Designing a Minibinder for a DUF370 Protein

The target is a DUF370 domain-containing protein, and the sequence used here may represent just one domain of it. The binding site combines an exposed, largely hydrophobic beta strand with the helices and loops around it. The binder is a 72-residue miniprotein that meets this site mainly through its own strands.

Target sequence: MFIHLGGDVIIRSKEIIAILDRDVGDMSVITKDYLKSEKERKKCTVISQDFTKSIVITDEVVYLSPVSSLTLNKRAQAVSELELQLSTEED

Starting binder sequence: NPPFTLLDPGGRPVSIRAMEELRRKAARGDPEPVELAPGMTAYAERRSDDTAVLIRLKDGRPVLVAEMELVQ

Folding the sequences together gives this model.
């Protein structure tokens, strides 16, 4: 299933390791160091030059998304629920 | 509003139950790795009374390192 990250960027939900709030690194040195390392060793795609609200970690790319982490989480949950509903047998 | 969301290899958010179990293990001081979802191994190391560091493994190597809260 696919998740829209903003702009014209759409990725497969199976590619995603984690969705982080933009400011998570400001509240934790450990998380900040992790993010720095990932941005240095992976391709970093900035979806909107004007602002970033969330960081999406995949195996190969770090996406800086203008869509909030709350909204992306809701999109991931909605995709998961739709898949479950479509595959769920009747009672 | 959680600071991060984990997705399993199937592209689904990791269940609340699995995350709660990991938090309970960390609160007990138990860093033993667990399978949070099929094909997904993680562990947590307690950092303080209220926090732990979550480490997600893939093929034995860390792919996510993030701080999480232990309070409900």
């Amino acid at each position: 299933m696919f998740i829209h990250l903003g702009g014209d960027v759409i990725i497969r939900s199976k590619e995603i390791i984690a969705i982080l709030d933009r400011d998570v690194g400001d509240m934790s040195v450990i998380t900040k160091d992790y993010l720095k390392s990932e941005k240095e060793r992976k391709k970093c795609t900035v979806i909107s030059q004007d602002f970033t609200k969330s960081i999406v970690i995949t195996d190969e790319v770090v996406y800086l998304s203008p869509v909030s982490s709350l909204t992306l989480n809701k999109r991931a949950q909605a995709v998961s629920e739709l898949e479950l509903q479509l595959s769920t047998e009747e009672d | 509003n959680p600071p991060f969301t984990l997705l399993d290899p199937g592209g689904r958010p990791v269940s609340i139950r699995a995350m709660e179990e990991l938090r309970r293990k960390a609160a007990r001081g138990d860093p033993e790795p667990v399978e949070l979802a099929p094909g997904m191994t993680a562990y947590a190391e307690r950092r303080s009374d209220d926090t732990a560091v979550l480490i997600r493994l893939k093929d034995g190597r860390p792919v996510l390192v993030a701080e999480m809260e232990l309070v409900q």

All structures described here are models of the two proteins together, and every binding outcome is predicted from them rather than measured. Each variant is made from the best design so far, called the reference, and compared with it. Substitutions are always in the binder.

At the start, Pro3, Thr5 and Leu7, in and just before the binder's first strand, form backbone hydrogen bonds with target Asp21, Ile19 and Ile17, respectively. The binder's fifth strand lies against target Ile17, Ala18 and the helix carrying Thr31 and Tyr34.

The first variant, Val63Ala in the fifth strand, sends computed binding sharply down. Valine rests against target Ile17 while its backbone hydrogen bonds to target Tyr34. Alanine only grazes Tyr34, and binder Arg56 also loses its hydrogen bond to the Ile17 backbone. A lone methyl group is probably too small to seat this part of the strand.

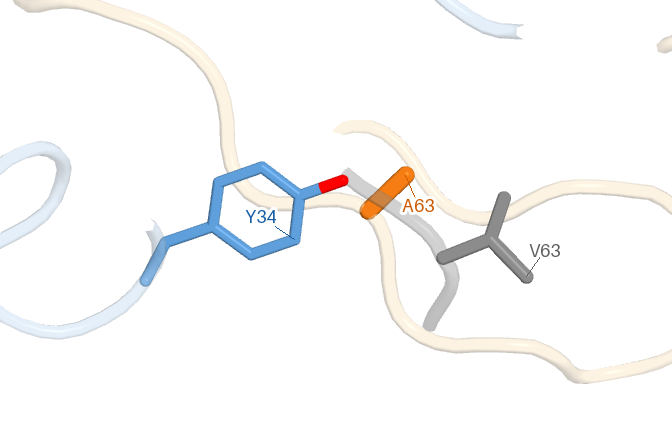
Val63Ala near target Tyr34, with the old binder laid onto the new pose, the old side chain in gray, the new in orange and the target residue in blue. Only one of the repeated predictions is pictured each time, with dashes for its possible hydrogen bonds; the text follows the consensus of the predictions, so the two can differ.

Pro31Arg leaves computed binding about the same, and the reference stays. Neither residue makes a lasting contact with the target from this loop, which may be why exchanging a rigid ring for a flexible, charged chain matters so little.

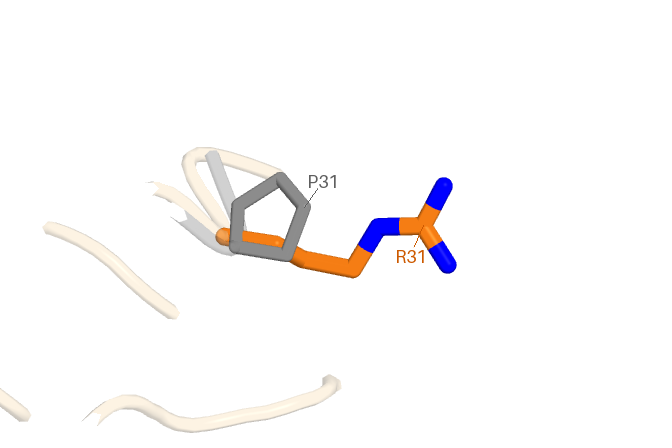
Pro31Arg, with no target residue close enough to be drawn.

With Pro13Trp, in another loop, computed binding falls steeply. The compact proline ring fits against Ala76 and Gln77 on a target helix, whereas the variant cannot be placed on the target with confidence. Its contacts are therefore unknown, but the much larger indole may not fit the space.

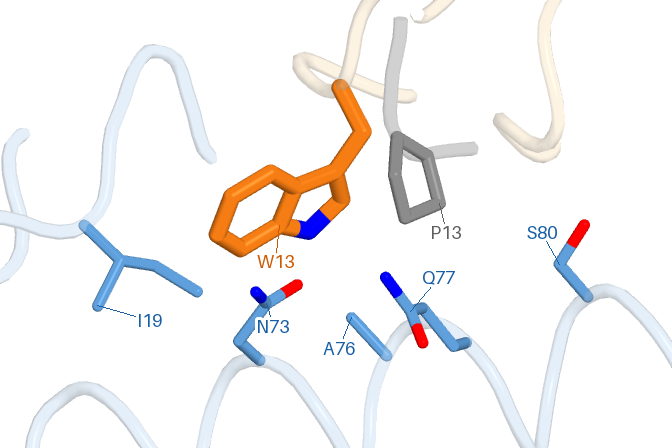
Pro13Trp laid onto the reference pose, near target Asn73, Ala76, Gln77 and Ser80.

Val63Trp lowers computed binding greatly. Tryptophan keeps the contact with target Ile17 and the backbone hydrogen bond to Tyr34, and binder Val65 gains a contact with target Ile30, but the bond from binder Arg56 to Ile17 disappears again. These changes suggest that the large ring shifts its neighbors. Taken with alanine, it points to a limited range of suitable sizes at position 63.

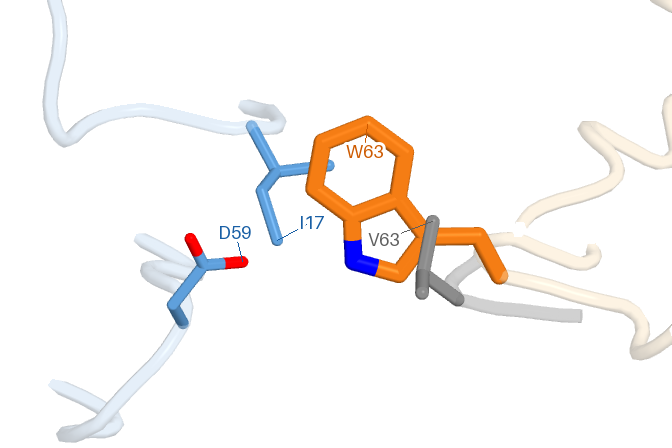
Val63Trp beside target Ile17 and Asp59.

Pairing Lys58Gly with Ala66Asn takes computed binding far down. In the reference, Lys58 in the fourth strand forms a salt bridge with target Asp59, and Ala66 in the fifth just brushes target Thr31. The variant has no reliable modeled placement. Glycine removes the charge, and both new residues tend to be poor strand formers, so either could be responsible.

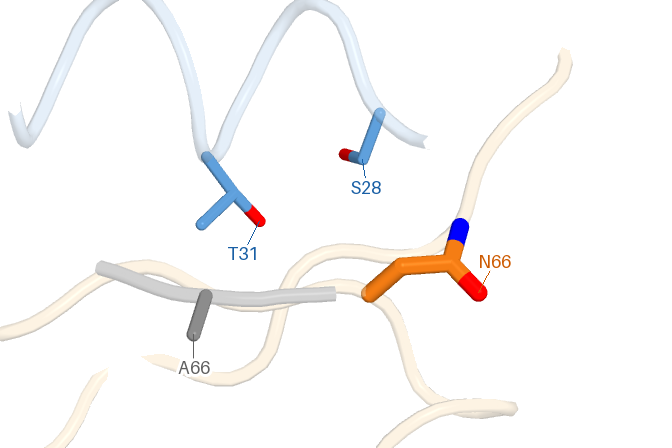
Ala66Asn laid onto the reference pose, near target Ser28 and Thr31.

Gly11Asn produces a large drop in computed binding. This loop glycine makes only glancing contact with target Ser13 and Lys14, yet replacing it leaves the binder's position uncertain. Glycine permits tight approaches and backbone angles that most residues resist, and the loop may depend on one of these properties.

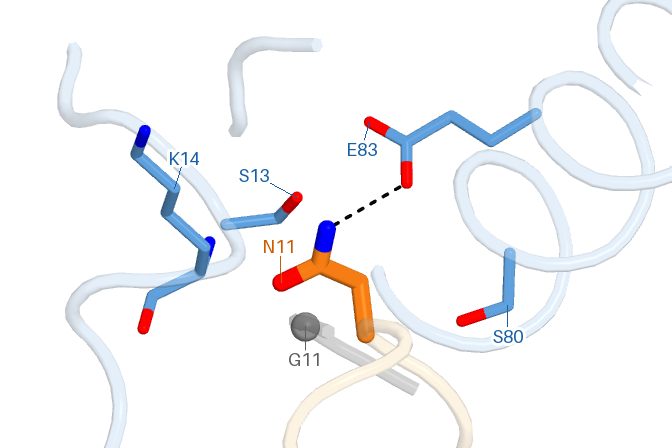
Gly11Asn with target Ser13, Lys14, Ser80 and Glu83.

At the binder's amino terminus, Asn1Val brings computed binding down. Neither asparagine nor valine holds a steady contact with the target, so the contacts do not explain the loss.

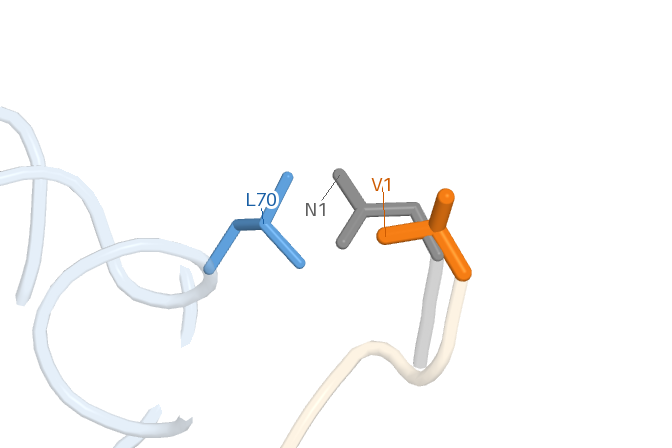
Asn1Val with target Leu70.

Thr5Gly and Arg56Glu together reduce computed binding severely, and no dependable arrangement of the complex emerges. Thr5 normally pairs with the backbone of target Ile19 and touches Asn73, while Arg56 lies against target Ile17 and hydrogen bonds to its backbone. Glycine may loosen the first strand, and glutamate cannot replace arginine as a hydrogen bond donor. The two effects cannot be separated here.

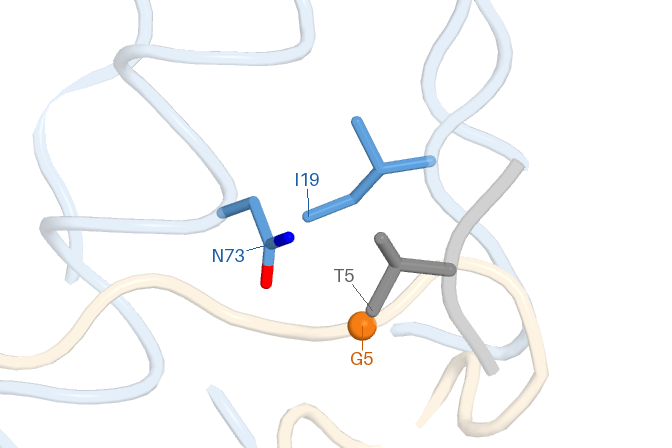
Thr5Gly laid onto the reference pose, beside target Ile19 and Asn73.

The variant carrying Leu7Phe and Val65Gly shows much lower computed binding. Phenylalanine keeps leucine's contacts with target Ile16 and Ile19 and adds packing against Ile17 and Ala76. Gly65 gives up valine's contact with target Tyr34 and hydrogen bonds to Thr31 instead. Nearby, binder Leu64 loses target Ala18, and binder Glu67 loses its hydrogen bonds to Ser28 and Thr31. Disturbance of the fifth strand plausibly outweighs any benefit from the added packing.

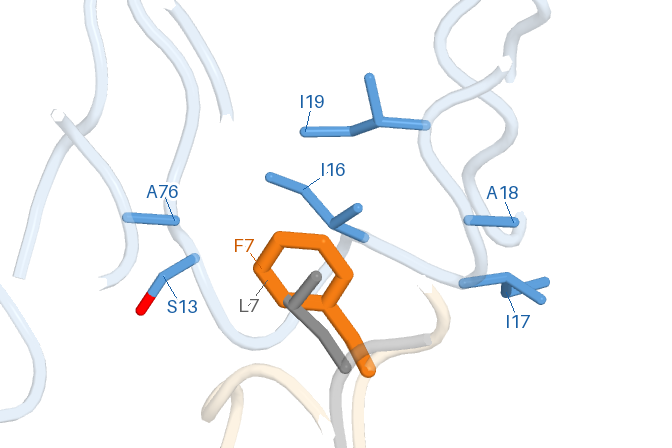
Leu7Phe among target Ile16, Ile17, Ile19 and Ala76.

When Gly11Tyr is combined with Arg12Thr, computed binding drops a long way. The variant replaces both the glycine near target Ser13 and Lys14 and the arginine that leans on target Ser80, and its placement is unresolved. Losing glycine could be enough, judging from Gly11Asn, although threonine may contribute.

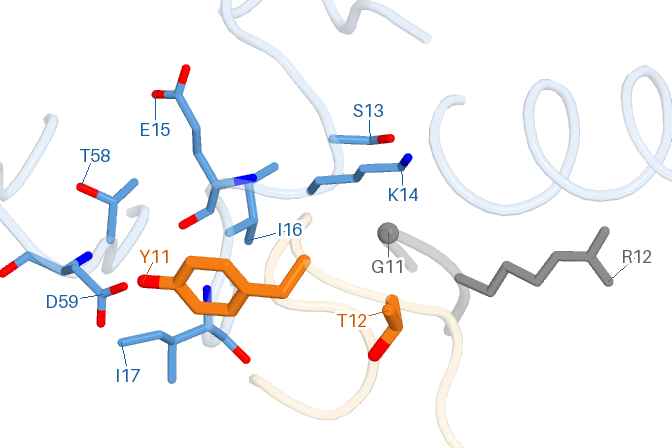
Gly11Tyr and Arg12Thr laid onto the reference pose, near target Ser13, Lys14, Ile17 and Asp59.

Pro3Gly with Val63Ile raises computed binding, and this variant becomes the reference. Gly3 keeps the backbone hydrogen bond to target Asp21 but loses proline's contact with Val24. Ile63, like valine, touches target Ile17 and bonds through its backbone to Tyr34. Its extra carbon may fill the space better, or glycine may ease the entry into the first strand. The contacts do not settle which matters.

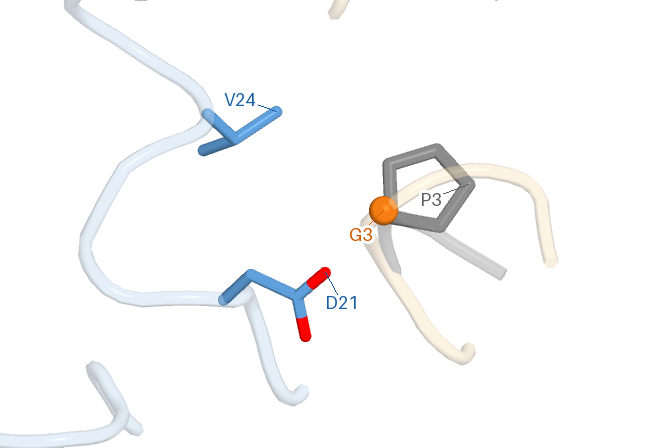
Pro3Gly beside target Asp21 and Val24.

Gly3Ala makes no appreciable difference to computed binding, so Gly3 stays. Alanine preserves the backbone bond to target Asp21 and regains the contact with Val24, which suggests that touching Val24 is worth little in itself.

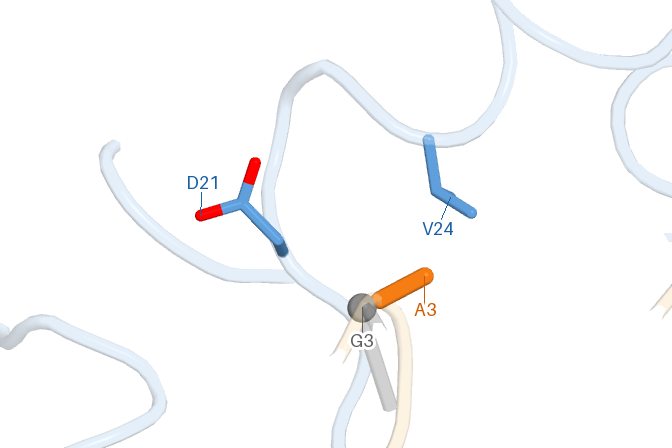
Gly3Ala beside target Asp21 and Val24.

With Gly11Leu and Lys58Tyr, computed binding goes down heavily and the model offers no trustworthy pose. In the current reference, Gly11 skims target Ser13 and Lys14, and Lys58 only just reaches target Asp59. The result fits a need for glycine at position 11, though removing the positive charge near Asp59 may also carry a cost.

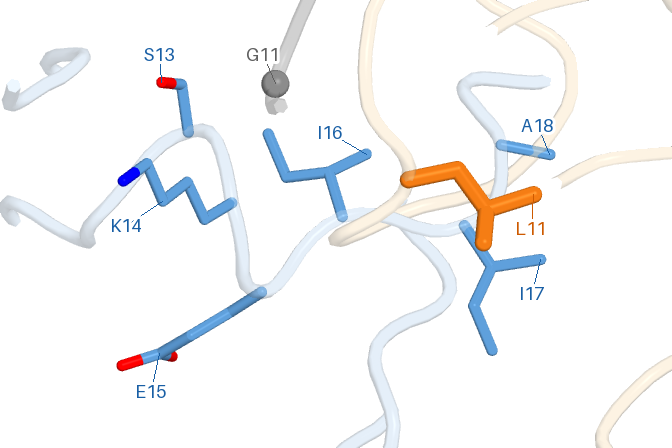
Gly11Leu laid onto the reference pose, near target Ser13 through Ala18.

Thr5Tyr and Leu7Phe together move computed binding up, and both are carried forward. The backbone bonds to target Ile19 and Ile17 remain. Tyr5 keeps threonine's contact with target Asn73 and extends to Ser69 and Leu70, while Phe7 keeps target Ile16 and Ile19 and adds Ala76. The two rings appear to link the paired strands to the adjacent target helix, though neither can be credited alone. Since Phe7 is acceptable here, Val65Gly is the likelier cause of the earlier loss.

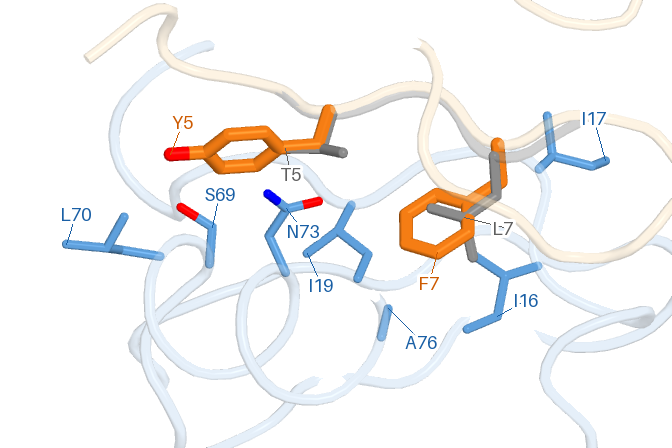
Thr5Tyr and Leu7Phe with target Ile16, Ile19, Ser69, Leu70, Asn73 and Ala76.

Introducing Gly3Tyr and Phe7Arg cuts computed binding drastically, leaving the binder without a well-defined position. Arginine would bring a charge into the nonpolar patch of target Ile16, Ile19 and Ala76 that phenylalanine covers, a likely penalty. Tyrosine might also crowd the backbone pairing with target Asp21.

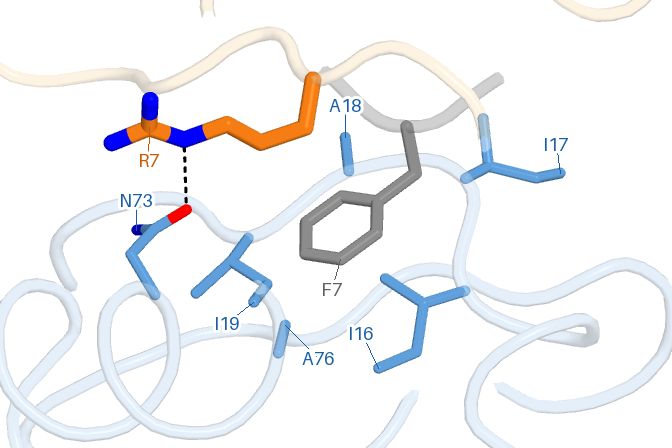
Phe7Arg among target Ile16, Ile17, Ile19, Asn73 and Ala76.

Ala66Leu increases computed binding and joins the reference. Where alanine scarcely reaches target Thr31, leucine nestles against Leu20 and Tyr34. Binder Phe7 and Leu64 also gain packing against target Ile17. Because the substitution is made alone, the gain belongs to it, and the likely reason is that leucine fills a hydrophobic space between the target's strand and helix.

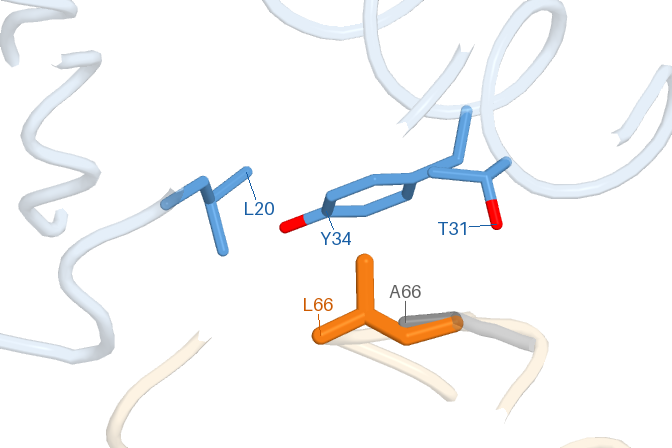
Ala66Leu with target Leu20, Thr31 and Tyr34.

Leu6Ile plus Gly11Tyr gives a steep fall in computed binding, with no convincing modeled placement. Leu6 has only marginal contact with target Ile17 and Ala18, as Gly11 does with Ser13 and Lys14. The effect of isoleucine is unknown, but the result matches the other replacements of Gly11.

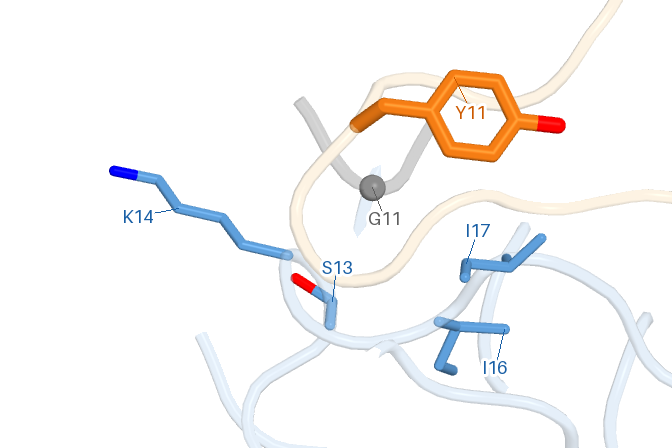
Gly11Tyr laid onto the reference pose, near target Ser13, Lys14, Ile16 and Ile17.

Under Ile63Val and Glu67Ile, computed binding declines sharply. Val63 loses target Ile17 and barely meets Tyr34. Ile67 touches target Ser28 and Ile30 but lacks glutamate's hydrogen bond to Ser28 and its backbone bond to Thr31. Binder Val53 and Leu64 also lose their respective contacts with target Ile30 and Ile17, and the salt bridge from Lys58 to target Asp59, present in this reference, breaks. Changing both ends of this stretch of the fifth strand seems to loosen a broad area.

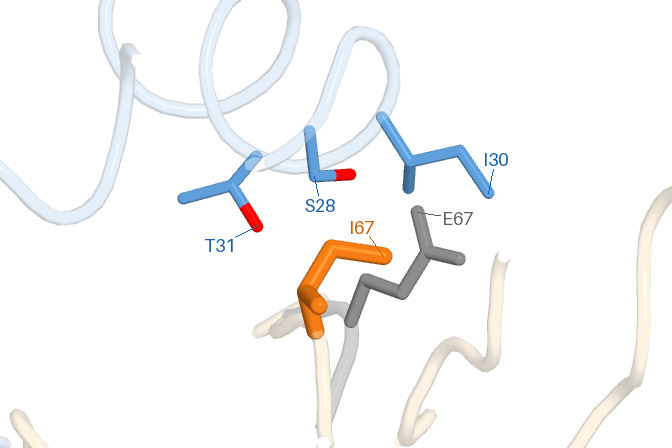
Glu67Ile beside target Ser28, Ile30 and Thr31.

Phe4Trp with Val65Phe lowers computed binding. The larger residues keep the same partners, target Leu20 and Tyr34 respectively, and gain no new ones. Meanwhile binder Pro13 loses target Ala76, and both Ile63 and Leu64 lose target Ile17. Extra bulk at one or both positions may hold neighboring surfaces apart.

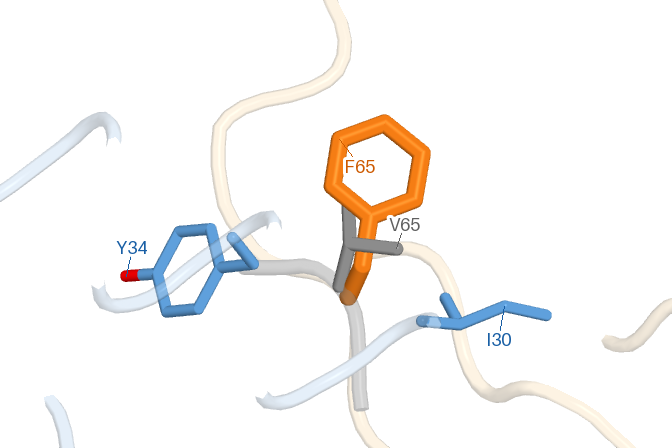
Val65Phe beside target Ile30 and Tyr34.

The best design overall carries Pro3Gly, Thr5Tyr, Leu7Phe, Val63Ile and Ala66Leu. Its computed binding is far above that of the starting binder, and its interface is predicted with confidence.

Final binder sequence: NPGFYLFDPGGRPVSIRAMEELRRKAARGDPEPVELAPGMTAYAERRSDDTAVLIRLKDGRPILVLEMELVQ

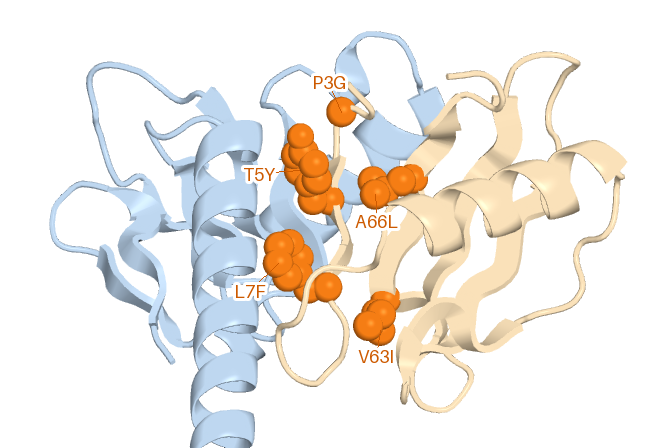
The whole final complex, with the target in pale blue, the binder in pale orange and the side chains that differ from the start as orange spheres.

For this target, the predictions favor a binder whose positions 3, 5 and 7 pair through the backbone with target Asp21, Ile19 and Ile17. Glycine or alanine serves at position 3, and Phe4 covers target Leu20. Tyrosine at 5 and phenylalanine at 7, favored as a pair, extend the packing to the target helix running through Ser69 and Ala76.

On the fifth strand, the predictions favor medium-sized aliphatic side chains: Ile63 and Leu64 against target Ile17, Val65 against Tyr34, and Leu66 against Leu20 and Tyr34. Around this core, the best model retains binder Gly11 and Pro13, along with polar links from Lys58 to target Asp59 and from Glu67 to target Ser28, although neither link is tested alone.

The clearest things to avoid, by the same predictions, are replacing Gly11, putting a bulky ring at 13, and making position 63 very small or very large. Paired substitutions also caution against glycine within the contacting strands, a charge at 7, and added bulk at 4 and 65. Larger side chains are expected to help where they reach unused target surface while leaving the backbone pairing and neighboring contacts intact.